# Designing a minibinder for a bacterial GrpB family protein

Target sequence: MTHDGQRWSNADQDRVDLVEYDPQWPTLFEVEASRICSALGGAIEFSLEHFGSTAIPGLAAKPIIDIMLIVADQSQWARLVEPIKSLGYVFWADNPRPDRMFFVKGMPPFGERRTHHIHVRTPTDSRAPILFRDYLRRHPEEVVWYAALKHELAERFPADRDAYTEGKKQFVGEIIGKAESSPETA

Starting binder: MLEIETYIKNGIVTLDPTYTLTAEDFEYTITLEFPEDEITDEDIEEIKADALFNYENIKDQLDPY

Computed backbone of the complex, before any changes:
């Protein structure tokens, strides 16, 4: 009876979280990357990339360090789980995407909020996010434009993350398209 | 936004979380059913917390830009 017809939502917490660029973000990535390398050791062939908006100097971003863990041999992916969990990550076992893995660090009780994500992908599936990062690193005029777009979207949709994300899609697609057609950018 | 509706019919508690992921063009929906006498308020709150965790992971995984 008490719960019959009850409707709950995360509306109070489903907020756009955008802060100005923090020059410590590259250092936070490097410290964490070193820990990941130590935990995995040398048995698995992998590489690590700082990606997402925190990897782009000058760009306002959600203050989460996004880490791409690139492992071409998917048969090795199960062996990543326990070493990464030993660093305080939670593995998302119910991920509906079979072509990737996702890990979260910093959630209660160990911290106050999400601080790091590890995205496990093949080299092919890592390409577009890395092209986006590299293009913006080389084109500060586009970074200024993207920061302005993010601020506008966050002002218009402070509690509507779907509208915020949707508003970024055209810009993201345009940058990736430019990066793919530019012979000297990666 | 994540929304969860709770229904009680014939002694069955149903939790029906609903959201749509625009970046991947799919819906992630879990419908769970329990006999009312086999579930507590604490169990319901734990299920909501799990749904929120999945929702946040889907959002953050789909928007790495």
């Amino acid at each position: 009876m008490t719960h019959d017809g009850q409707r709950w939502s995360n509306a109070d917490q489903d907020r756009v979280d955008l802060v100005e660029y923090d020059p410590q973000w590259p250092t936070l990535f490097e410290v964490e990357a070193s820990r990941i390398c130590s935990a995995l050791g040398g048995a698995i062939e992998f590489s690590l990339e700082h990606f997402g908006s925190t990897a782009i100097p000058g760009l306002a971003a959600k203050p989460i360090i996004d880490i791409m863990l690139i492992v071409a041999d998917q048969s090795q992916w199960a062996r990543l789980v326990e070493p990464i969990k030993s660093l305080g990550y939670v593995f998302w076992a119910d991920n509906p995407r079979p072509d990737r893995m996702f890990f979260v660090k910093g959630m209660p009780p160990f911290g106050e909020r999400r601080t790091h994500h590890i995205h496990v992908r093949t080299p092919t599936d890592s390409r577009a996010p890395i092209l986006f990062r590299d293009y913006l690193r080389r084109h500060p005029e586009e970074v200024v434009w993207y920061a302005a777009l993010k601020h506008e979207l966050a002002e218009r949709f402070p509690a509507d993350r779907d509208a915020y994300t949707e508003g970024k899609k055209q810009f993201v697609g345009e940058i990736i398209g430019k990066a793919e057609s530019s012979p000297e950018t990666a | 936004m994540l929304e969860i509706e709770t229904y009680i019919k014939n002694g069955i508690v149903t939790l029906d979380p609903t959201y749509t992921l625009t970046a991947e063009d799919f819906e992630y929906t879990i419908t769970l059913e329990f006999p009312e006498d086999e579930i507590t308020d604490e169990d319901i709150e734990e299920i909501k917390a799990d749904a929120l965790f999945n929702y946040e992971n889907i959002k953050d995984q789909l928007d790495p830009y």

All structures and binding changes here are a computational model's predictions, not experimental observations.

## The binder's loops and helix end

Problem: In step 1, is the variant with T22->P, D60->I and P64->I predicted to outperform the starting binder?

Solution: Yes, it outperforms and becomes the running best. At the helix end, I60 gives up the aspartate's salt bridges to target K62, R114 and R161, but packs against target F102 as well as H117. In the following loop, I64 adds target P129 to its contact with F51, while P22 only grazes the target. Extra nonpolar contact may help, though no single edit can be credited.

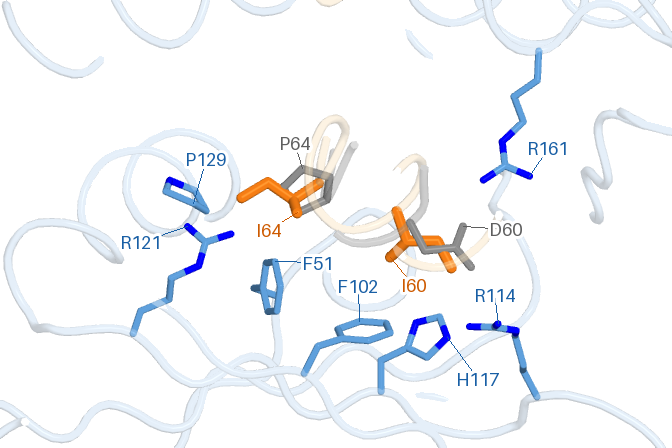
D60->I and P64->I near target F51, F102, H117 and P129, with old side chains gray, new ones orange and target residues blue. The close-ups each come from a single predicted structure, whose polar contacts are dashed; only those that persist from model to model count as bonds in the text.

Problem: Does step 2, with I8->V, Y28->K and I64->K, leave the target more firmly bound in the model?

Solution: No, far less firmly, and no reliable pose emerges. In the running best, I8 touches target M1 and D4, Y28 rests on P96, and I64 on F51 and P129. Lysines may suit those last two nonpolar patches poorly, but the edits cannot be separated.

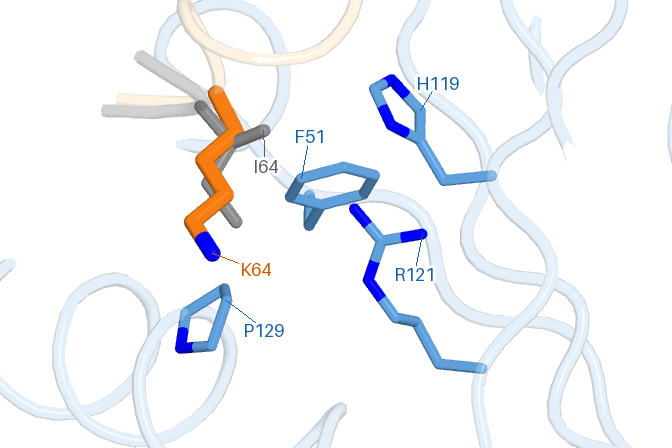
I64->K near target F51 and P129.

Problem: Could Q61->M, in step 3, cost the binder some of its predicted grip?

Solution: No, the grip stays about the same. This helix residue trades its hydrogen bond to target N95 for broader packing on W92, N95 and R97 and a backbone hydrogen bond to R121. The exchange appears even, and Q61 stays.

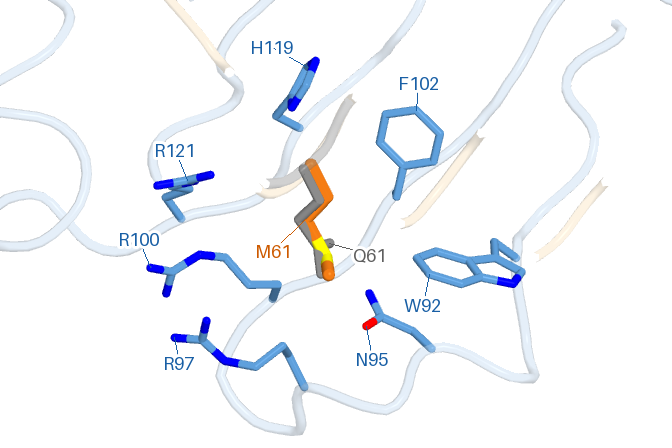
Q61->M among target W92, N95, R97 and R100.

## The first strand and the helix

Problem: What is the predicted effect of step 4, T6->V?

Solution: Negative. T6, in the first strand, packs on target H3 and makes backbone hydrogen bonds with G5 and Q6. Valine holds no steady contact, the pose shifts, and binder L2 loses target W8 and N10. Since valine has nearly threonine's shape, the hydroxyl may help position the strand.

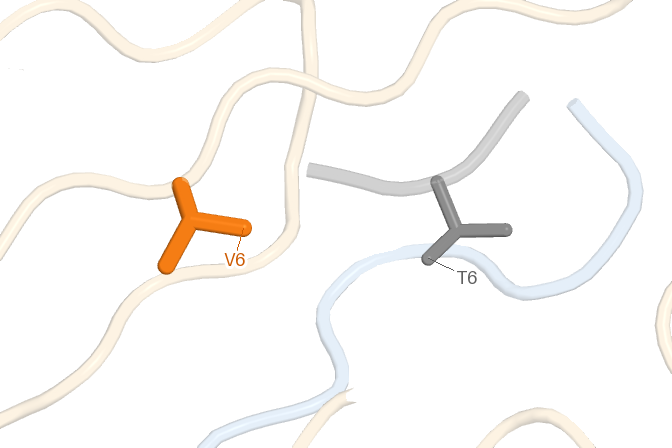
T6->V, with the old binder laid onto the new pose and no target residue close enough to draw.

Problem: For step 5, does the variant with E3->F, L21->K and D41->W retain, exceed or fall short of the running best's predicted binding?

Solution: It falls short. F3 packs on target R7 where glutamate touched S9, W41 in the helix settles against target M1 and T2, and position 21 still only brushes D162. Binder L2 loses its W8 packing and backbone pairing with target N10, so the added bulk may disturb the strand.

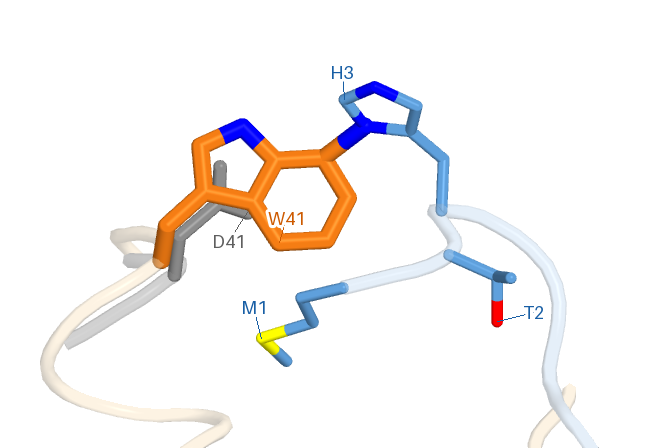
D41->W near target M1, T2 and H3, with the old binder laid onto the new pose.

Problem: In step 6, is the I60->N variant expected to outperform the running best?

Solution: Yes, it outperforms and becomes the running best, with P22 and I64 carried forward. Asparagine keeps the packing on target F102 and H117 and adds a hydrogen bond to K62. A neutral amide plausibly suits a site where aromatic rings meet charged groups.

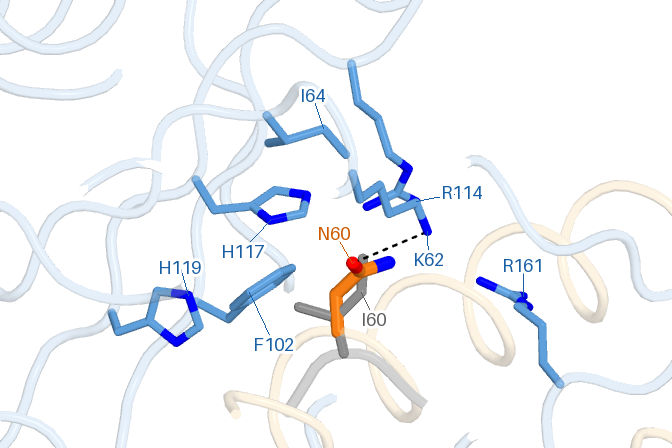
I60->N beside target K62, F102 and H117.

Problem: Does step 7, with T6->Y, F26->Y and Y55->S, give a firmer modelled hold on the target?

Solution: No, a far weaker one. Y6 keeps its backbone pairing with target Q6 but loses G5 and H3. Y26, in the third strand, no longer rests steadily on target P96, and the short S55 gives up tyrosine's hydrogen bond and packing with D14. Any of these losses could contribute.

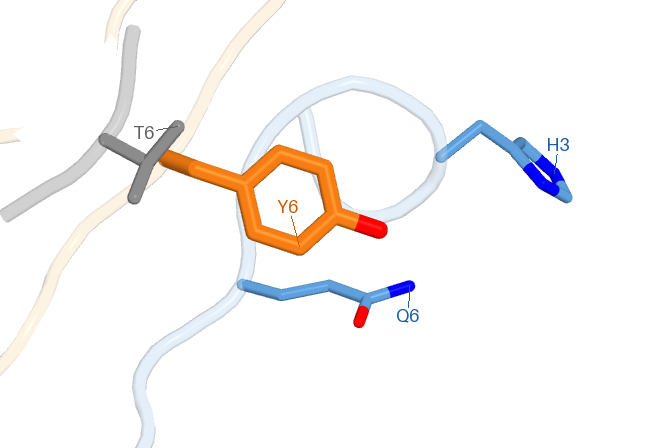
T6->Y near target H3 and Q6.

Problem: Could step 8, K59->A, loosen the predicted grip?

Solution: No, it stays much as before. The helix lysine forms a salt bridge with target D162 and hydrogen bonds to T165 and the R161 backbone, whereas alanine only packs on R161. Those polar links may barely repay the cost of shedding water. K59 remains.

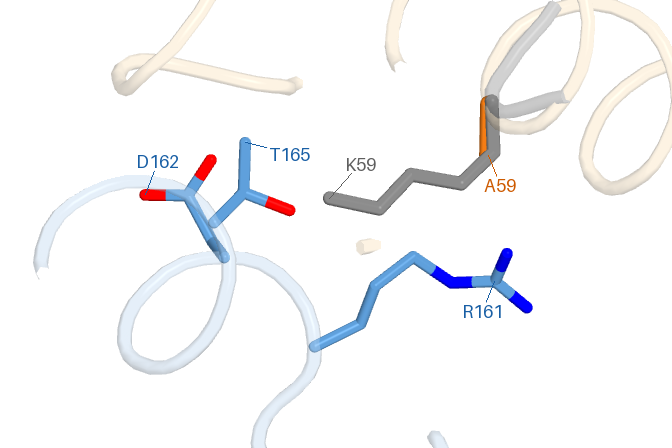
K59->A near target R161, D162 and T165.

Problem: Step 9 tries Q61->M again, now alongside N60. What is its computed effect?

Solution: Neutral. Methionine again loses the hydrogen bond to target N95 and spreads onto W92 and R97, keeping R100 and F102. The site seems to accept either side chain, and Q61 stays.

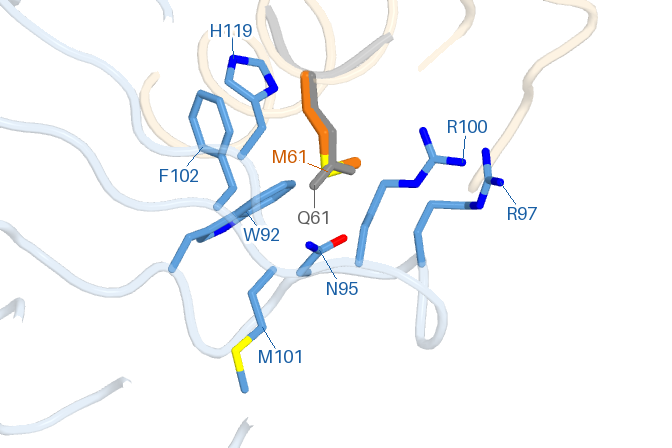
Q61->M among target W92, N95, R97, R100 and F102.

Problem: Does step 10, E3->Q, retain, exceed or fall short of the running best's predicted binding?

Solution: It retains it. Glutamine loses the salt bridge to target R7 but still packs on S9, suggesting that this strand position has little need of its charge. The edit is not kept.

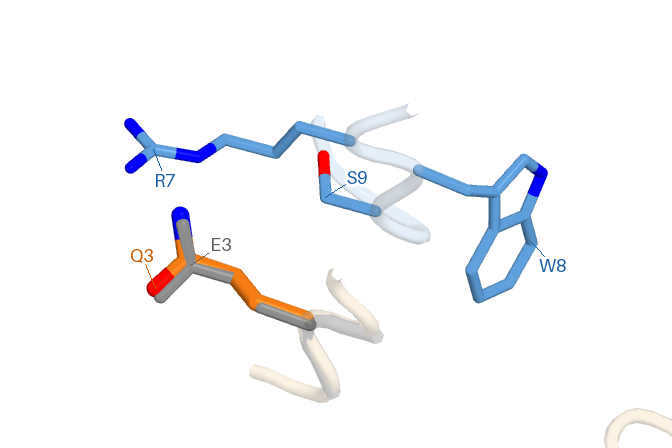
E3->Q beside target R7 and S9.

Problem: In step 11, is the variant with I4->V, E5->D and K59->A predicted to beat the running best?

Solution: No, they perform alike, and no edit is kept. V4 preserves the backbone pairing and packing with target W8, as a similar β-branched residue might. D5 gains a salt bridge to target R7, which glutamate only skimmed, while A59 again sheds the lysine's polar links.

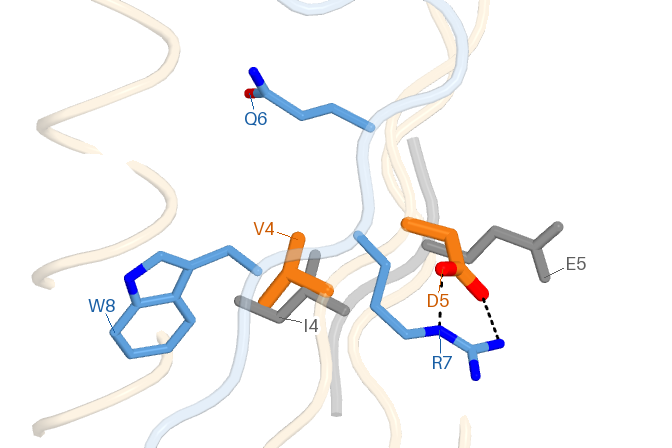
I4->V and E5->D along target Q6, R7 and W8.

Problem: Does step 12, with K48->Y, K59->A and Q61->M, bind the target more firmly in the model?

Solution: No, about as firmly. Y48, in the helix, keeps a hydrogen bond to target Q6 and adds packing on W8. A59 touches only target R161, and M61 again trades its N95 hydrogen bond for wider packing. The running best stands.

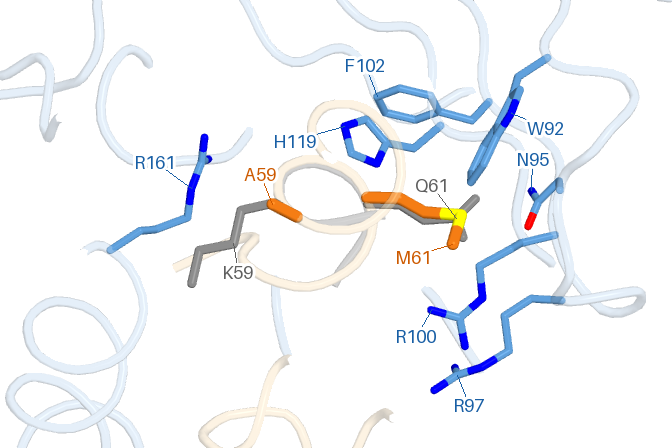
Q61->M and K59->A near target W92, N95, F102 and R161.

Problem: Could K48->Y alone, in step 13, cost some predicted grip?

Solution: No, the grip is essentially unchanged. Both side chains hydrogen-bond to target Q6, which may be all this position needs. Tyrosine's added contact with W8 brings no clear gain, so K48 stays.

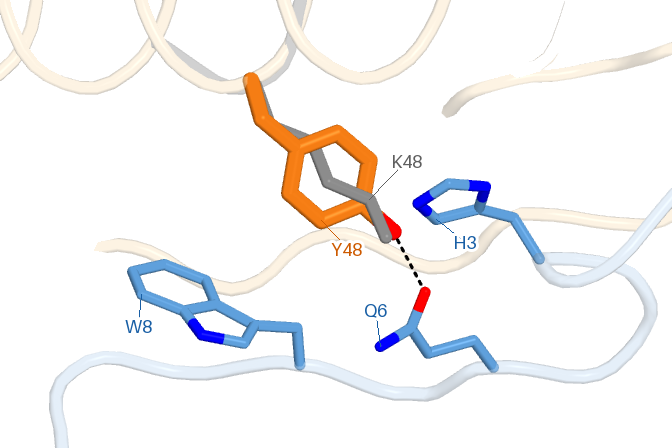
K48->Y near target Q6 and W8.

## The target's N-terminal stretch and its P96 loop

Problem: What does step 14, I8->V, do to predicted binding?

Solution: Nothing. Valine loses the packing on target M1 and D4 but keeps the backbone hydrogen bond to D4, and the edit is not adopted. This tolerance points toward the lysines as the trouble in step 2, although the background differed.

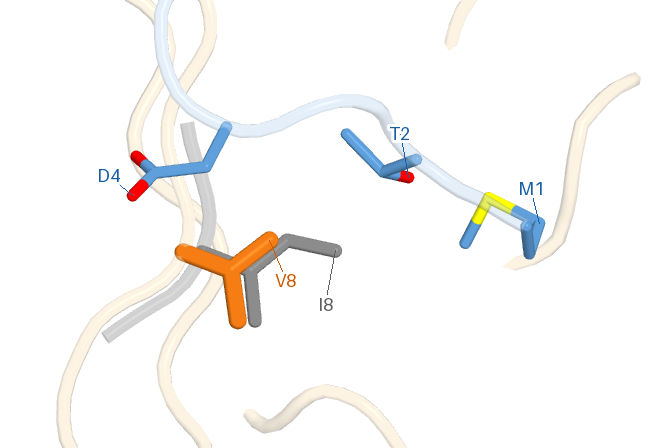
I8->V near target M1, T2 and D4.

Problem: In step 15, does the variant with L2->M, F53->I and I58->R retain, exceed or fall short of the running best's computed binding?

Solution: It falls far short. M2 keeps leucine's contacts with target W8 and N10, and I53 still touches M107. R58 stays on target W92 but loses P96, as does binder Y28. A charge may fit badly at this nonpolar patch, though the modest contact changes do not fully explain the drop.

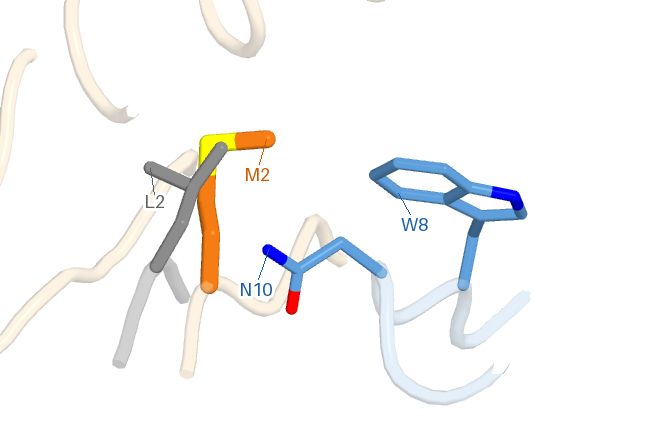
L2->M beside target W8 and N10.

Problem: In step 16, is the variant with M1->F, I4->E and Y28->R expected to outperform the running best?

Solution: No, it underperforms by a wide margin. The pose shifts and all three positions lose steady contact: binder M1 had touched target A11 and D162, I4 had paired with W8, and Y28 had covered P96. Binder L2 also lets go of target W8 and N10. Charges replacing packing residues may be responsible, but no edit is isolated.

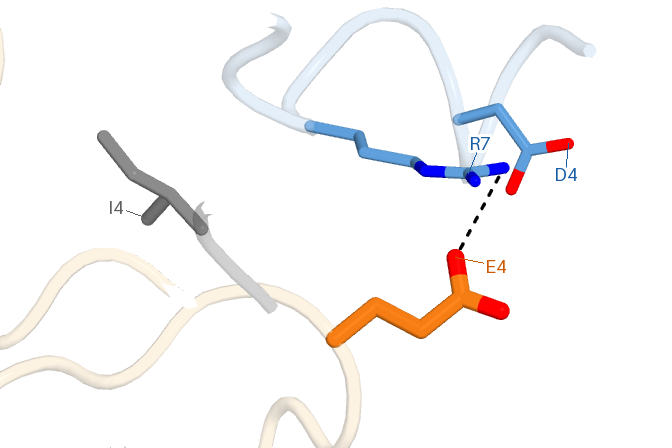
I4->E near target D4 and R7, with the old binder laid onto the new pose.

## The whole interface

The best design comes from step 6. It differs from the start by T22->P, D60->N and P64->I, and is predicted to bind far better, with a confidently modelled interface.

Final binder: MLEIETYIKNGIVTLDPTYTLPAEDFEYTITLEFPEDEITDEDIEEIKADALFNYENIKNQLDIY

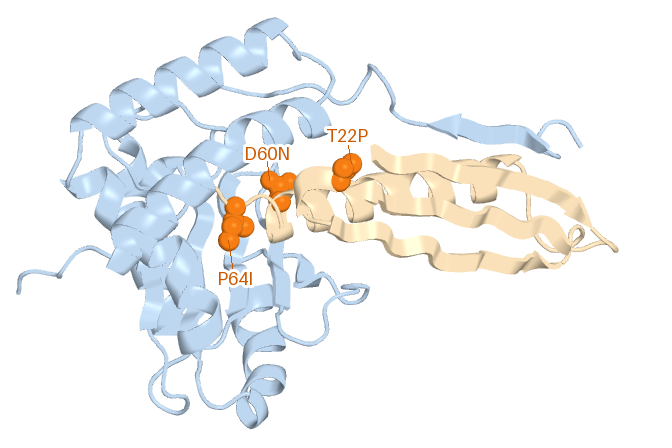
The final complex, with the target pale blue, the binder pale orange and the side chains that differ from the start as orange spheres.

The predictions favor a first strand that pairs its backbone with target G5, Q6, W8 and N10, with aliphatic side chains at binder positions 2 and 4 against W8 and threonine at 6. At binder position 60, they prefer asparagine to isoleucine, touching target F102 and H117 while hydrogen-bonding to K62.

The best design also sets binder F26, Y28 and I58 on target P96, Y55 on D14, and I64 on F51 and P129, though these were only edited in combination. Binder Y65, never varied, lies against target F132, V172 and I176.

Binder positions 3, 8, 48, 59 and 61 tolerate the single edits tried, so extra packing or salt bridges there promise little. The predictions argue against unsettling the strand pairing and, more tentatively, against charges at binder positions 4, 28, 58 and 64, each tried only within a combination that fared far worse.